Nanobody design against the HTH-type transcriptional regulator NsrR

NsrR target sequence: MRLTRYTDYAMRVLLHLGARPERLCSIGEIARAYGISQNHLMKVVNDLAHAGYIVSVRGRGGGIRLGRPAEQINVGALVRHTEDGFDLVDCGSCIIAPVCGLTGALREALAAFMAVLDGYTLADLLAKRMLLGQLLSAAARTKAKPAKGSSG

Starting nanobody, numbered sequentially along the chain: EVQLQASGGGLVQAGGSLRLSCAASGSTEDISAMAWYRQSPGKERELVAKSYKGVTRYADSVKGRFTISNDAAKNTVDLQMNSLKPEDTAVYYCNALRLVRDGGIEISRSVWGQGTQVTVSS

Computed backbone of the complex, before any changes:
Amino acid sequence: MRLTRYTDYAMRVLLHLGARPERLCSIGEIARAYGISQNHLMKVVNDLAHAGYIVSVRGRGGGIRLGRPAEQINVGALVRHTEDGFDLVDCGSCIIAPVCGLTGALREALAAFMAVLDGYTLADLLAKRMLLGQLLSAAARTKAKPAKGSSG
Amino acid sequence: EVQLQASGGGLVQAGGSLRLSCAASGSTEDISAMAWYRQSPGKERELVAKSYKGVTRYADSVKGRFTISNDAAKNTVDLQMNSLKPEDTAVYYCNALRLVRDGGIEISRSVWGQGTQVTVSS
Repeated sequence: MRLTRYTDYAMRVLLHLGARPERLCSIGEIARAYGISQNHLMKVVNDLAHAGYIVSVRGRGGGIRLGRPAEQINVGALVRHTEDGFDLVDCGSCIIAPVCGLTGALREALAAFMAVLDGYTLADLLAKRMLLGQLLSAAARTKAKPAKGSSG
Repeated sequence: EVQLQASGGGLVQAGGSLRLSCAASGSTEDISAMAWYRQSPGKERELVAKSYKGVTRYADSVKGRFTISNDAAKNTVDLQMNSLKPEDTAVYYCNALRLVRDGGIEISRSVWGQGTQVTVSS
């Protein structure tokens, strides 16, 4: 089962912004960070802004940020938006959208998939990433501390 | 307009069991998940167990020892805690995640119950 690239990009944008909730980010920095076409990312950002997931700030020092607190951004709701709001260019790649006529078992599986996502917020996903960041910071302190303490 | 009432805490010896219960009242139709969180002194609140329409998730530290269950007819979520350890000592909080429309999109809103103390003596 595979979500569309559009959904993947939307999730990456929101995770990037959510990790830096106090800083405006540029589309260019996100495109560079993930190796994504800036034109494609602009389309994703424009859709998310229209829907209210992000806010664009124009002018000097401008950029984009989350339009709502991360704890209010529901993952299931986001996936419904991004899978429903776009034409699928590759008919074989989206597990969610082209399932008309599937058997009752596959409908039940999809409902369970969406029910799990409805129980997650963007904040829940960010909390797991913050733990990784804490572990990496602790590892860096351990290495730096012995080397610096030798006054040499 | 959702209220959560938690109960069932107390003092228990290591290896013992407790059952926490949480009842939701009010406008409960938009609840997408119910969960138990806990907070030990000096630590941040952490997820213990979560239930979403029959699907369950557990923190690694409690897997195999704790069981979350919900009764949609009673709007309750219970946490059965077995093989308790002193490190399970914490204030336990019930949480309901609501999926509501605001500004043209669906958003999440959390409702929290009052904490209930669980103390596990060695």

All structures and binding effects here came from computation rather than measurement.

1. With the starting nanobody as the template, the first mutant changed Ser108 to Ala in CDR3, which was predicted to be deleterious. Serine had rested against the target's Gln72, shared a backbone-to-backbone hydrogen bond with it, and made another hydrogen bond to Asn74. Alanine kept both Gln72 interactions but had no hydroxyl to offer Asn74, the likely source of the penalty.

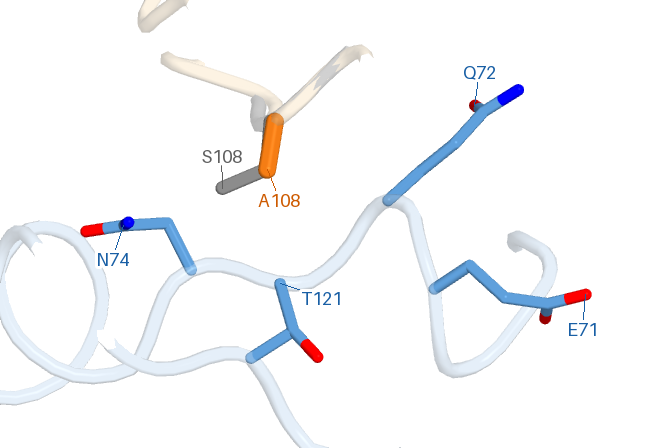
Ser108 to Ala, with the old side chain in gray, the new one in orange, and target residues Glu71, Gln72, Asn74 and Thr121 in blue. Only one of the repeated predictions is pictured each time, with dashes for its possible hydrogen bonds; the text follows the consensus of the predictions, so the two can differ.

2. Changing Tyr52 to Asp in CDR2 was predicted to be deleterious. The tyrosine had lain against target residues Val116, Gly119 and Tyr120. Aspartate still touched Val116 and hydrogen bonded to the Gly119 backbone, but no longer reached Tyr120. A carboxylate is costly to strip of water, and the new bond may not have repaid that cost on a largely nonpolar patch.

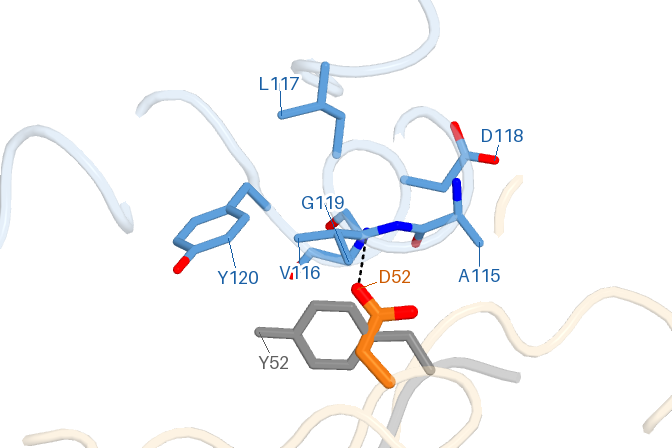
Tyr52 to Asp, shown with the target stretch from Ala115 to Tyr120.

3. Ser108 to Thr came out as deleterious in the prediction. Threonine preserved all of serine's interactions and also touched the target's Thr121. Elsewhere, however, the binder's Leu97 lost contact with Thr121, and its Tyr52 with Tyr120. The extra methyl group may have crowded the site and nudged neighbouring parts of the interface apart.

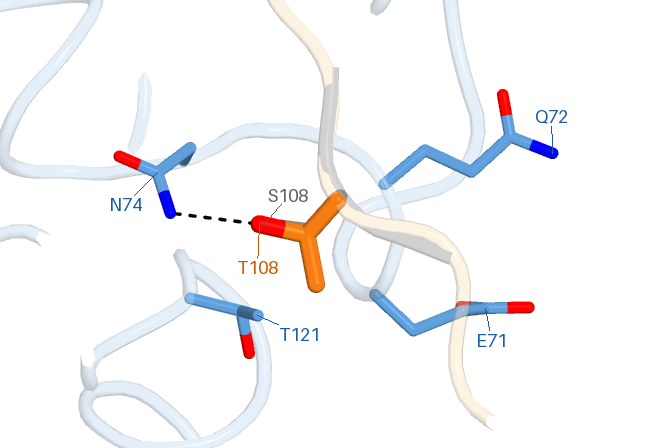
Ser108 to Thr beside target residues Glu71, Gln72, Asn74 and Thr121.

4. Ile105 to Met, also in CDR3, was predicted to be beneficial, and this mutant became the template. Isoleucine had sat against the target's Ala51, Tyr53 and Arg68. Methionine kept the latter two and traded Ala51 for Gly52. Its longer, unbranched side chain perhaps followed the surface of the aromatic ring and the arginine stem more comfortably.

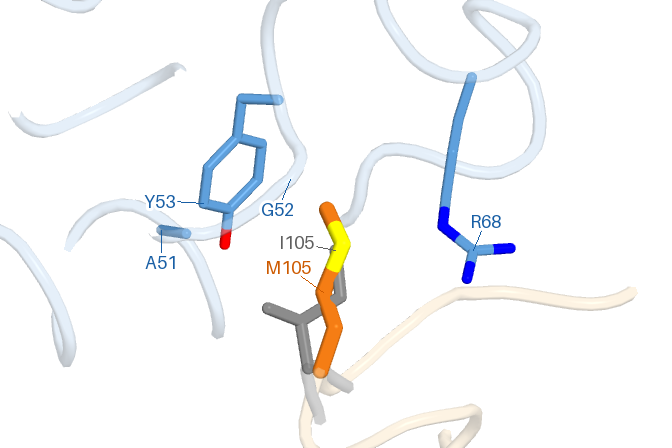
Ile105 to Met among target residues Ala51, Gly52, Tyr53 and Arg68.

5. The next edit, Tyr52 to Ala, was predicted to be beneficial and joined Met105 in the template. In the Met105 design, the tyrosine had touched the target's Gly119 and Tyr120 and hydrogen bonded to the latter. Alanine only grazed Ala115, Val116 and Gly119, but the binder's Ala33 in CDR1 now met Gly119. Removing the ring plausibly let the surfaces settle together, without the charge that aspartate had brought.

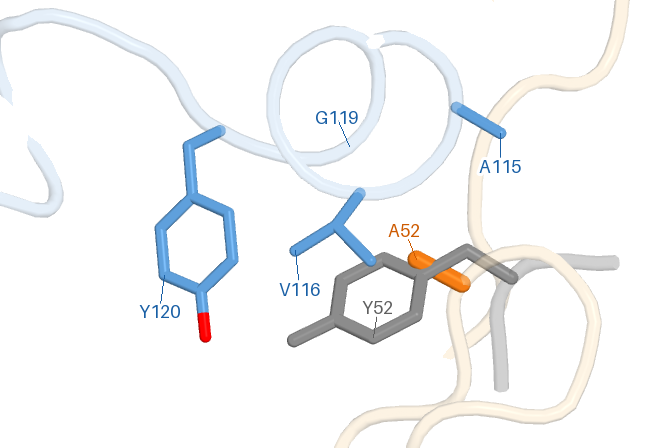
Tyr52 to Ala facing target residues Ala115, Val116, Gly119 and Tyr120.

6. For Lys53 to Gly, the next position along CDR2, the predicted effect was beneficial, and the template took on this edit too. Lysine had leaned on the target's Ala115 without a salt bridge or hydrogen bond, whereas glycine just brushed Ala115 and Val116. The gain probably came from taking a long, charged side chain away from a nonpolar helix surface.

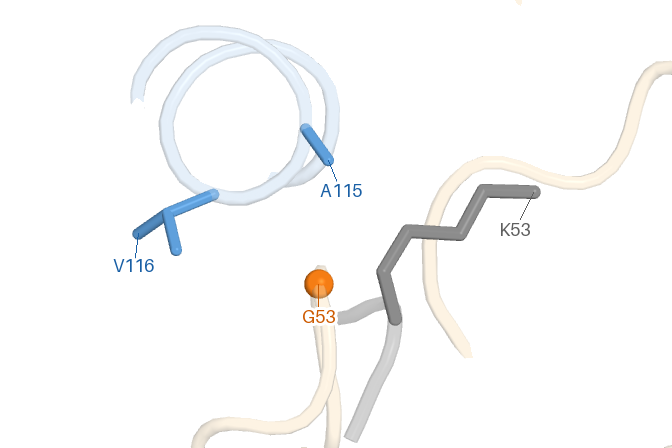
Lys53 to Gly near the target's Ala115 and Val116.

7. Gly53 to Ala was predicted to be neutral, so glycine stayed. The added methyl group turned glancing contacts with the target's Ala115 and Val116 into firmer ones. There was apparently room for a small nonpolar group, though little to gain from it.

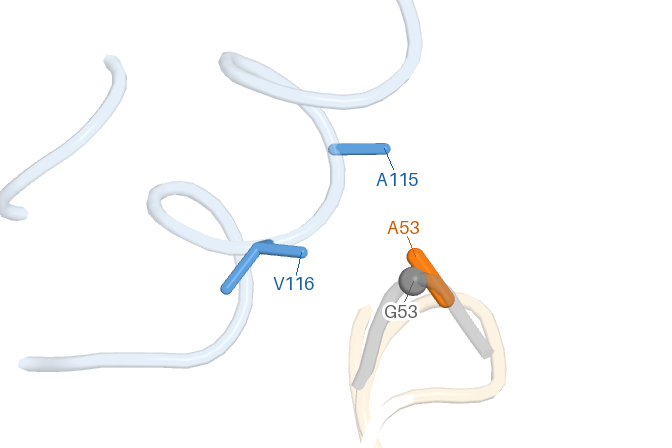
Gly53 to Ala alongside the target's Ala115 and Val116.

8. Swapping Ile107 to Leu in CDR3 had a neutral predicted effect and was not kept. Both isomers lay against the target's Arg68 and Gln72. Elsewhere, the binder's Met105 picked up Ala51 while its Arg57 stopped leaning on Tyr120. Either branching pattern seemed able to cover the aliphatic parts of the two polar target side chains.

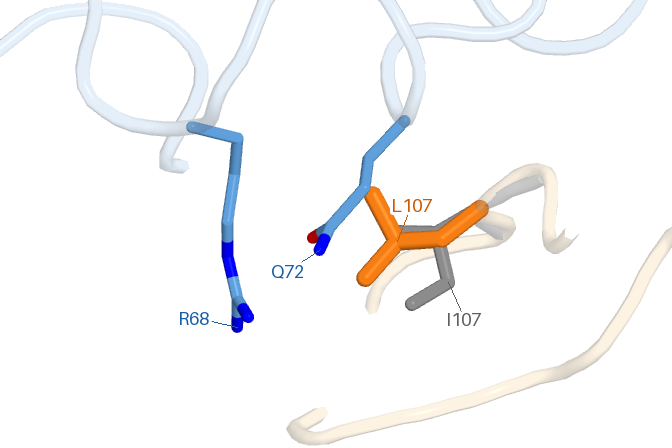
Ile107 to Leu with target residues Arg68 and Gln72.

9. The opposite swap nearby, Leu99 to Ile, was predicted to be neutral, leaving the template unchanged. Isoleucine touched the target's Asn74 and Asp118 just as leucine had, suggesting that the exact shape mattered little. A backbone hydrogen bond from the binder's Asp102 to Arg68, present in the starting design, reappeared without an evident payoff.

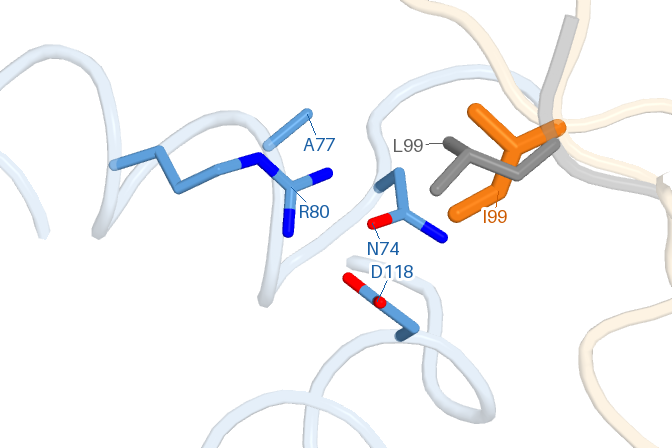
Leu99 to Ile amid target residues Asn74, Ala77, Arg80 and Asp118.

10. Glu106 to Met in CDR3 was computed to be neutral, and the template kept glutamate. That residue had touched the target's Ala77 and formed a salt bridge with Arg80. Methionine gave up the bridge and made only faint contact with Ala77. The ion pair may have been worth little overall, as often happens when water competes for both charges.

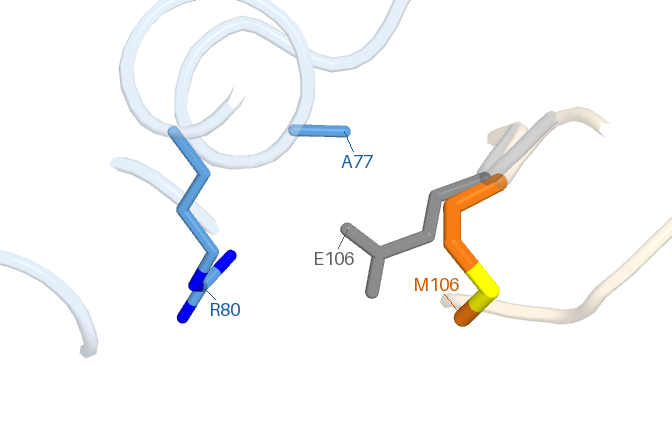
Glu106 to Met next to the target's Ala77 and Arg80.

11. Changing Gly53 to Arg was predicted to be deleterious. Where glycine had lightly touched the target's Ala115 and Val116, arginine pressed on Ala115 and found no polar partner, much like the original lysine. Together, the four residues tried here suggested a preference for something small and uncharged over a long, positive side chain.

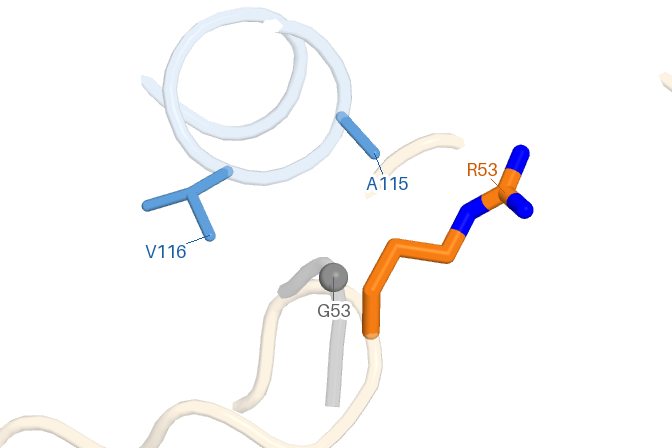
Gly53 to Arg by target residues Ala115 and Val116.

12. Thr56 to Ser in CDR2 was neutral by prediction and was not carried forward. Neither residue had a persistent contact with the target, so the lost methyl group presumably had little bearing on the interface.

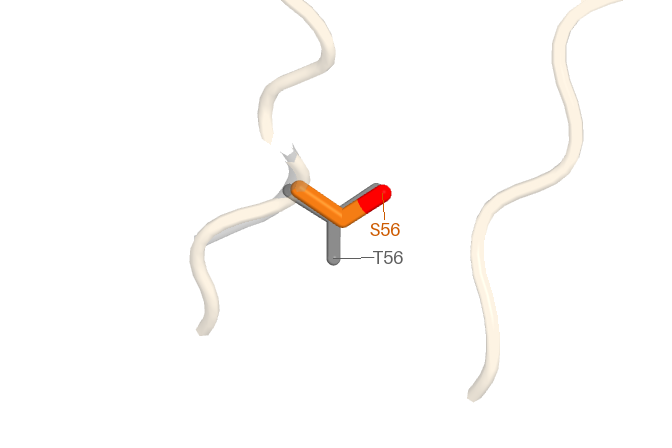
Thr56 to Ser, with no target residue near enough to be drawn.

13. Ser108 to Tyr was predicted to be strongly deleterious. Serine had been hydrogen bonded to the target's Gln72 and Asn74, but the tyrosine mutant could not be placed reliably on the target, so its contacts were unknown. A reasonable guess was that the ring did not fit where even threonine had seemed crowded.

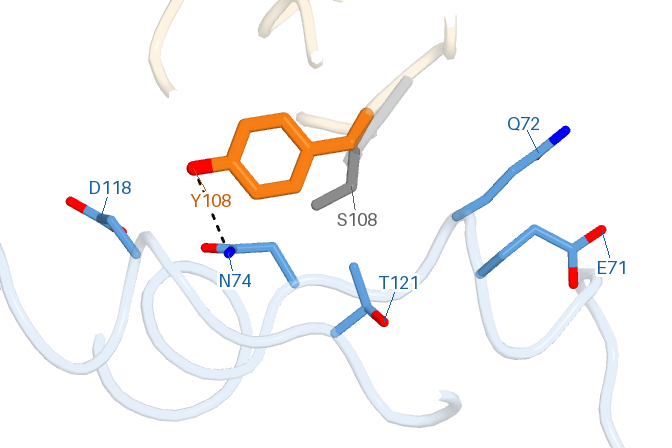
Ser108 to Tyr with target residues Glu71, Gln72, Asn74, Asp118 and Thr121.

14. Shortening Glu106 to Asp gave a neutral prediction, and the template again stayed as it was. Aspartate kept the charge but lost the salt bridge to the target's Arg80, only skimming Asn74 and Ala77. The binder's Asp102 regained its backbone hydrogen bond to Arg68. Like the methionine mutant, this one suggested that the Arg80 bridge was dispensable.

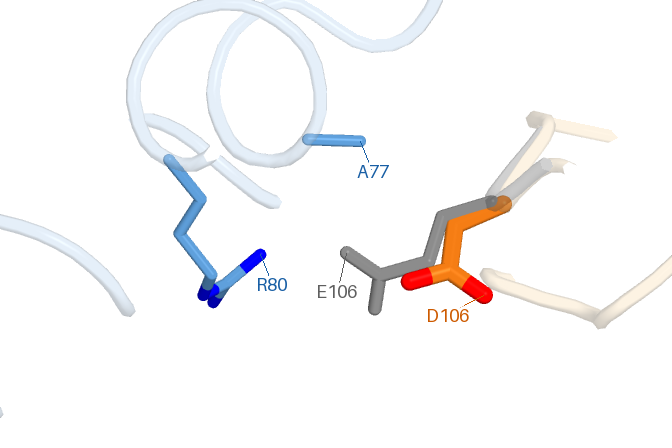
Glu106 to Asp near the target's Ala77 and Arg80.

15. The edit Ser108 to Asp was predicted to be strongly deleterious. Aspartate retained serine's interactions, added a hydrogen bond to the backbone of the target's Asn74, and pressed against Asn74 and Thr121. These richer contacts did not explain the result. One possibility was the cost of burying a negative charge in a tight space with no positive partner.

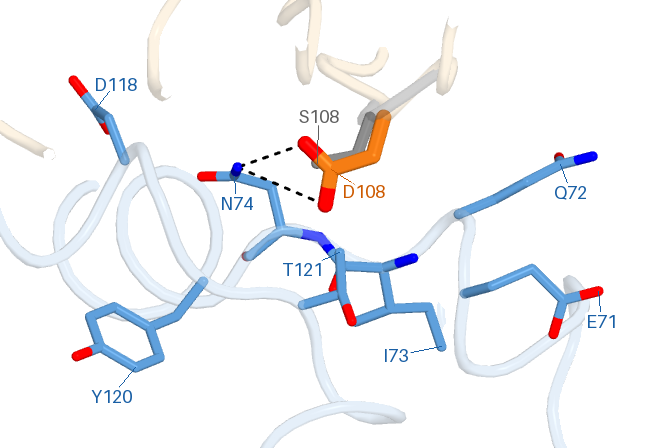
Ser108 to Asp among target residues Glu71 to Asn74, Asp118, Tyr120 and Thr121.

16. For Ser108 to Met, the prediction was strongly deleterious. Methionine kept the Gln72 interactions and spread across the target's Asn74, Gly119 and Thr121, but lost the hydrogen bond to Asn74. The binder's Ala33 came away from Gly119, and its Leu97 from both Gly119 and Thr121. The longer side chain appeared to make its contacts by displacing those of its neighbours.

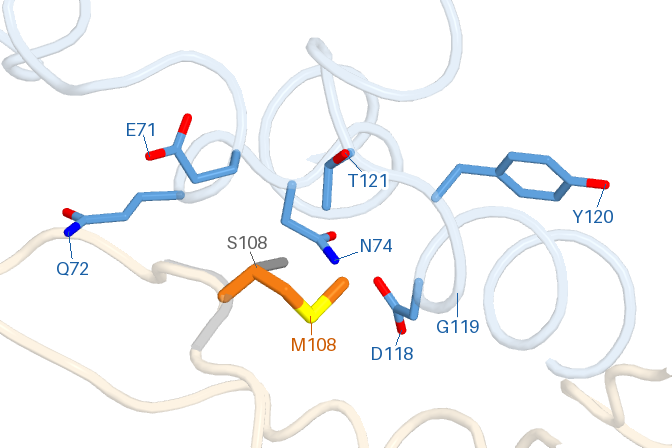
Ser108 to Met among target residues Glu71, Gln72, Asn74 and Asp118 to Thr121.

The best design overall combined Ile105 to Met, Tyr52 to Ala and Lys53 to Gly. It was predicted to be far better than the starting nanobody, and its interface was modelled with confidence.

Final nanobody sequence: EVQLQASGGGLVQAGGSLRLSCAASGSTEDISAMAWYRQSPGKERELVAKSAGGVTRYADSVKGRFTISNDAAKNTVDLQMNSLKPEDTAVYYCNALRLVRDGGMEISRSVWGQGTQVTVSS

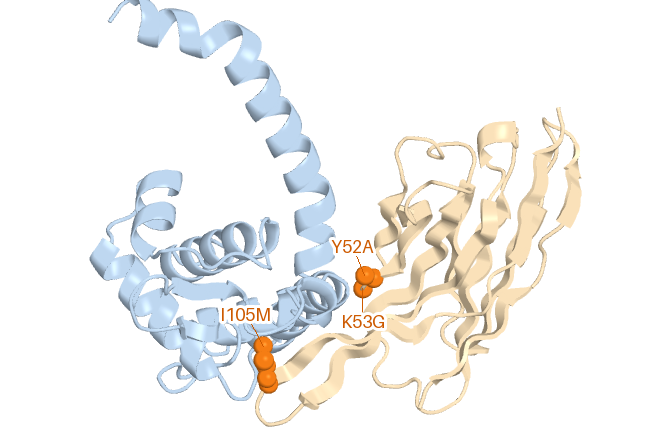
The whole final complex, with the target in pale blue, the binder in pale orange, and side chains that differ from the start as orange spheres.

For a binder to this face of NsrR, the predictions favored, above all, serine at binder position 108, with its backbone paired to the target's Gln72 and its hydroxyl bonded to Asn74. Removing the hydroxyl or adding a methyl was unfavorable, and aspartate, methionine and tyrosine were much more so. Opposite the target's Ala115, Val116 and Gly119, they favored small, uncharged residues: alanine at 52 and glycine or alanine at 53, avoiding aspartate at the first and lysine or arginine at the second. Methionine was preferred to isoleucine at 105, against the target's Tyr53 and Arg68. Leucine and isoleucine served equally at 99 and 107, while 106 did not need its salt bridge.

The rest of the modelled interface was carried by binder positions that were never varied, so their preferences remained untested. Lys50 and Asp102 formed salt bridges with the target's Asp124 and Arg68, and Ser32, Lys50 and Arg57 hydrogen bonded to the Asp118 backbone, the Gly119 backbone and Tyr120, respectively. Ala33, Val55 and Leu97 supplied nonpolar contact around the target's Val116, Gly119 and Thr121. Overall, the predictions favored a close fit with modest side chains at 52, 53 and 108, where extra contacts did not make up for added bulk or unpaired charge.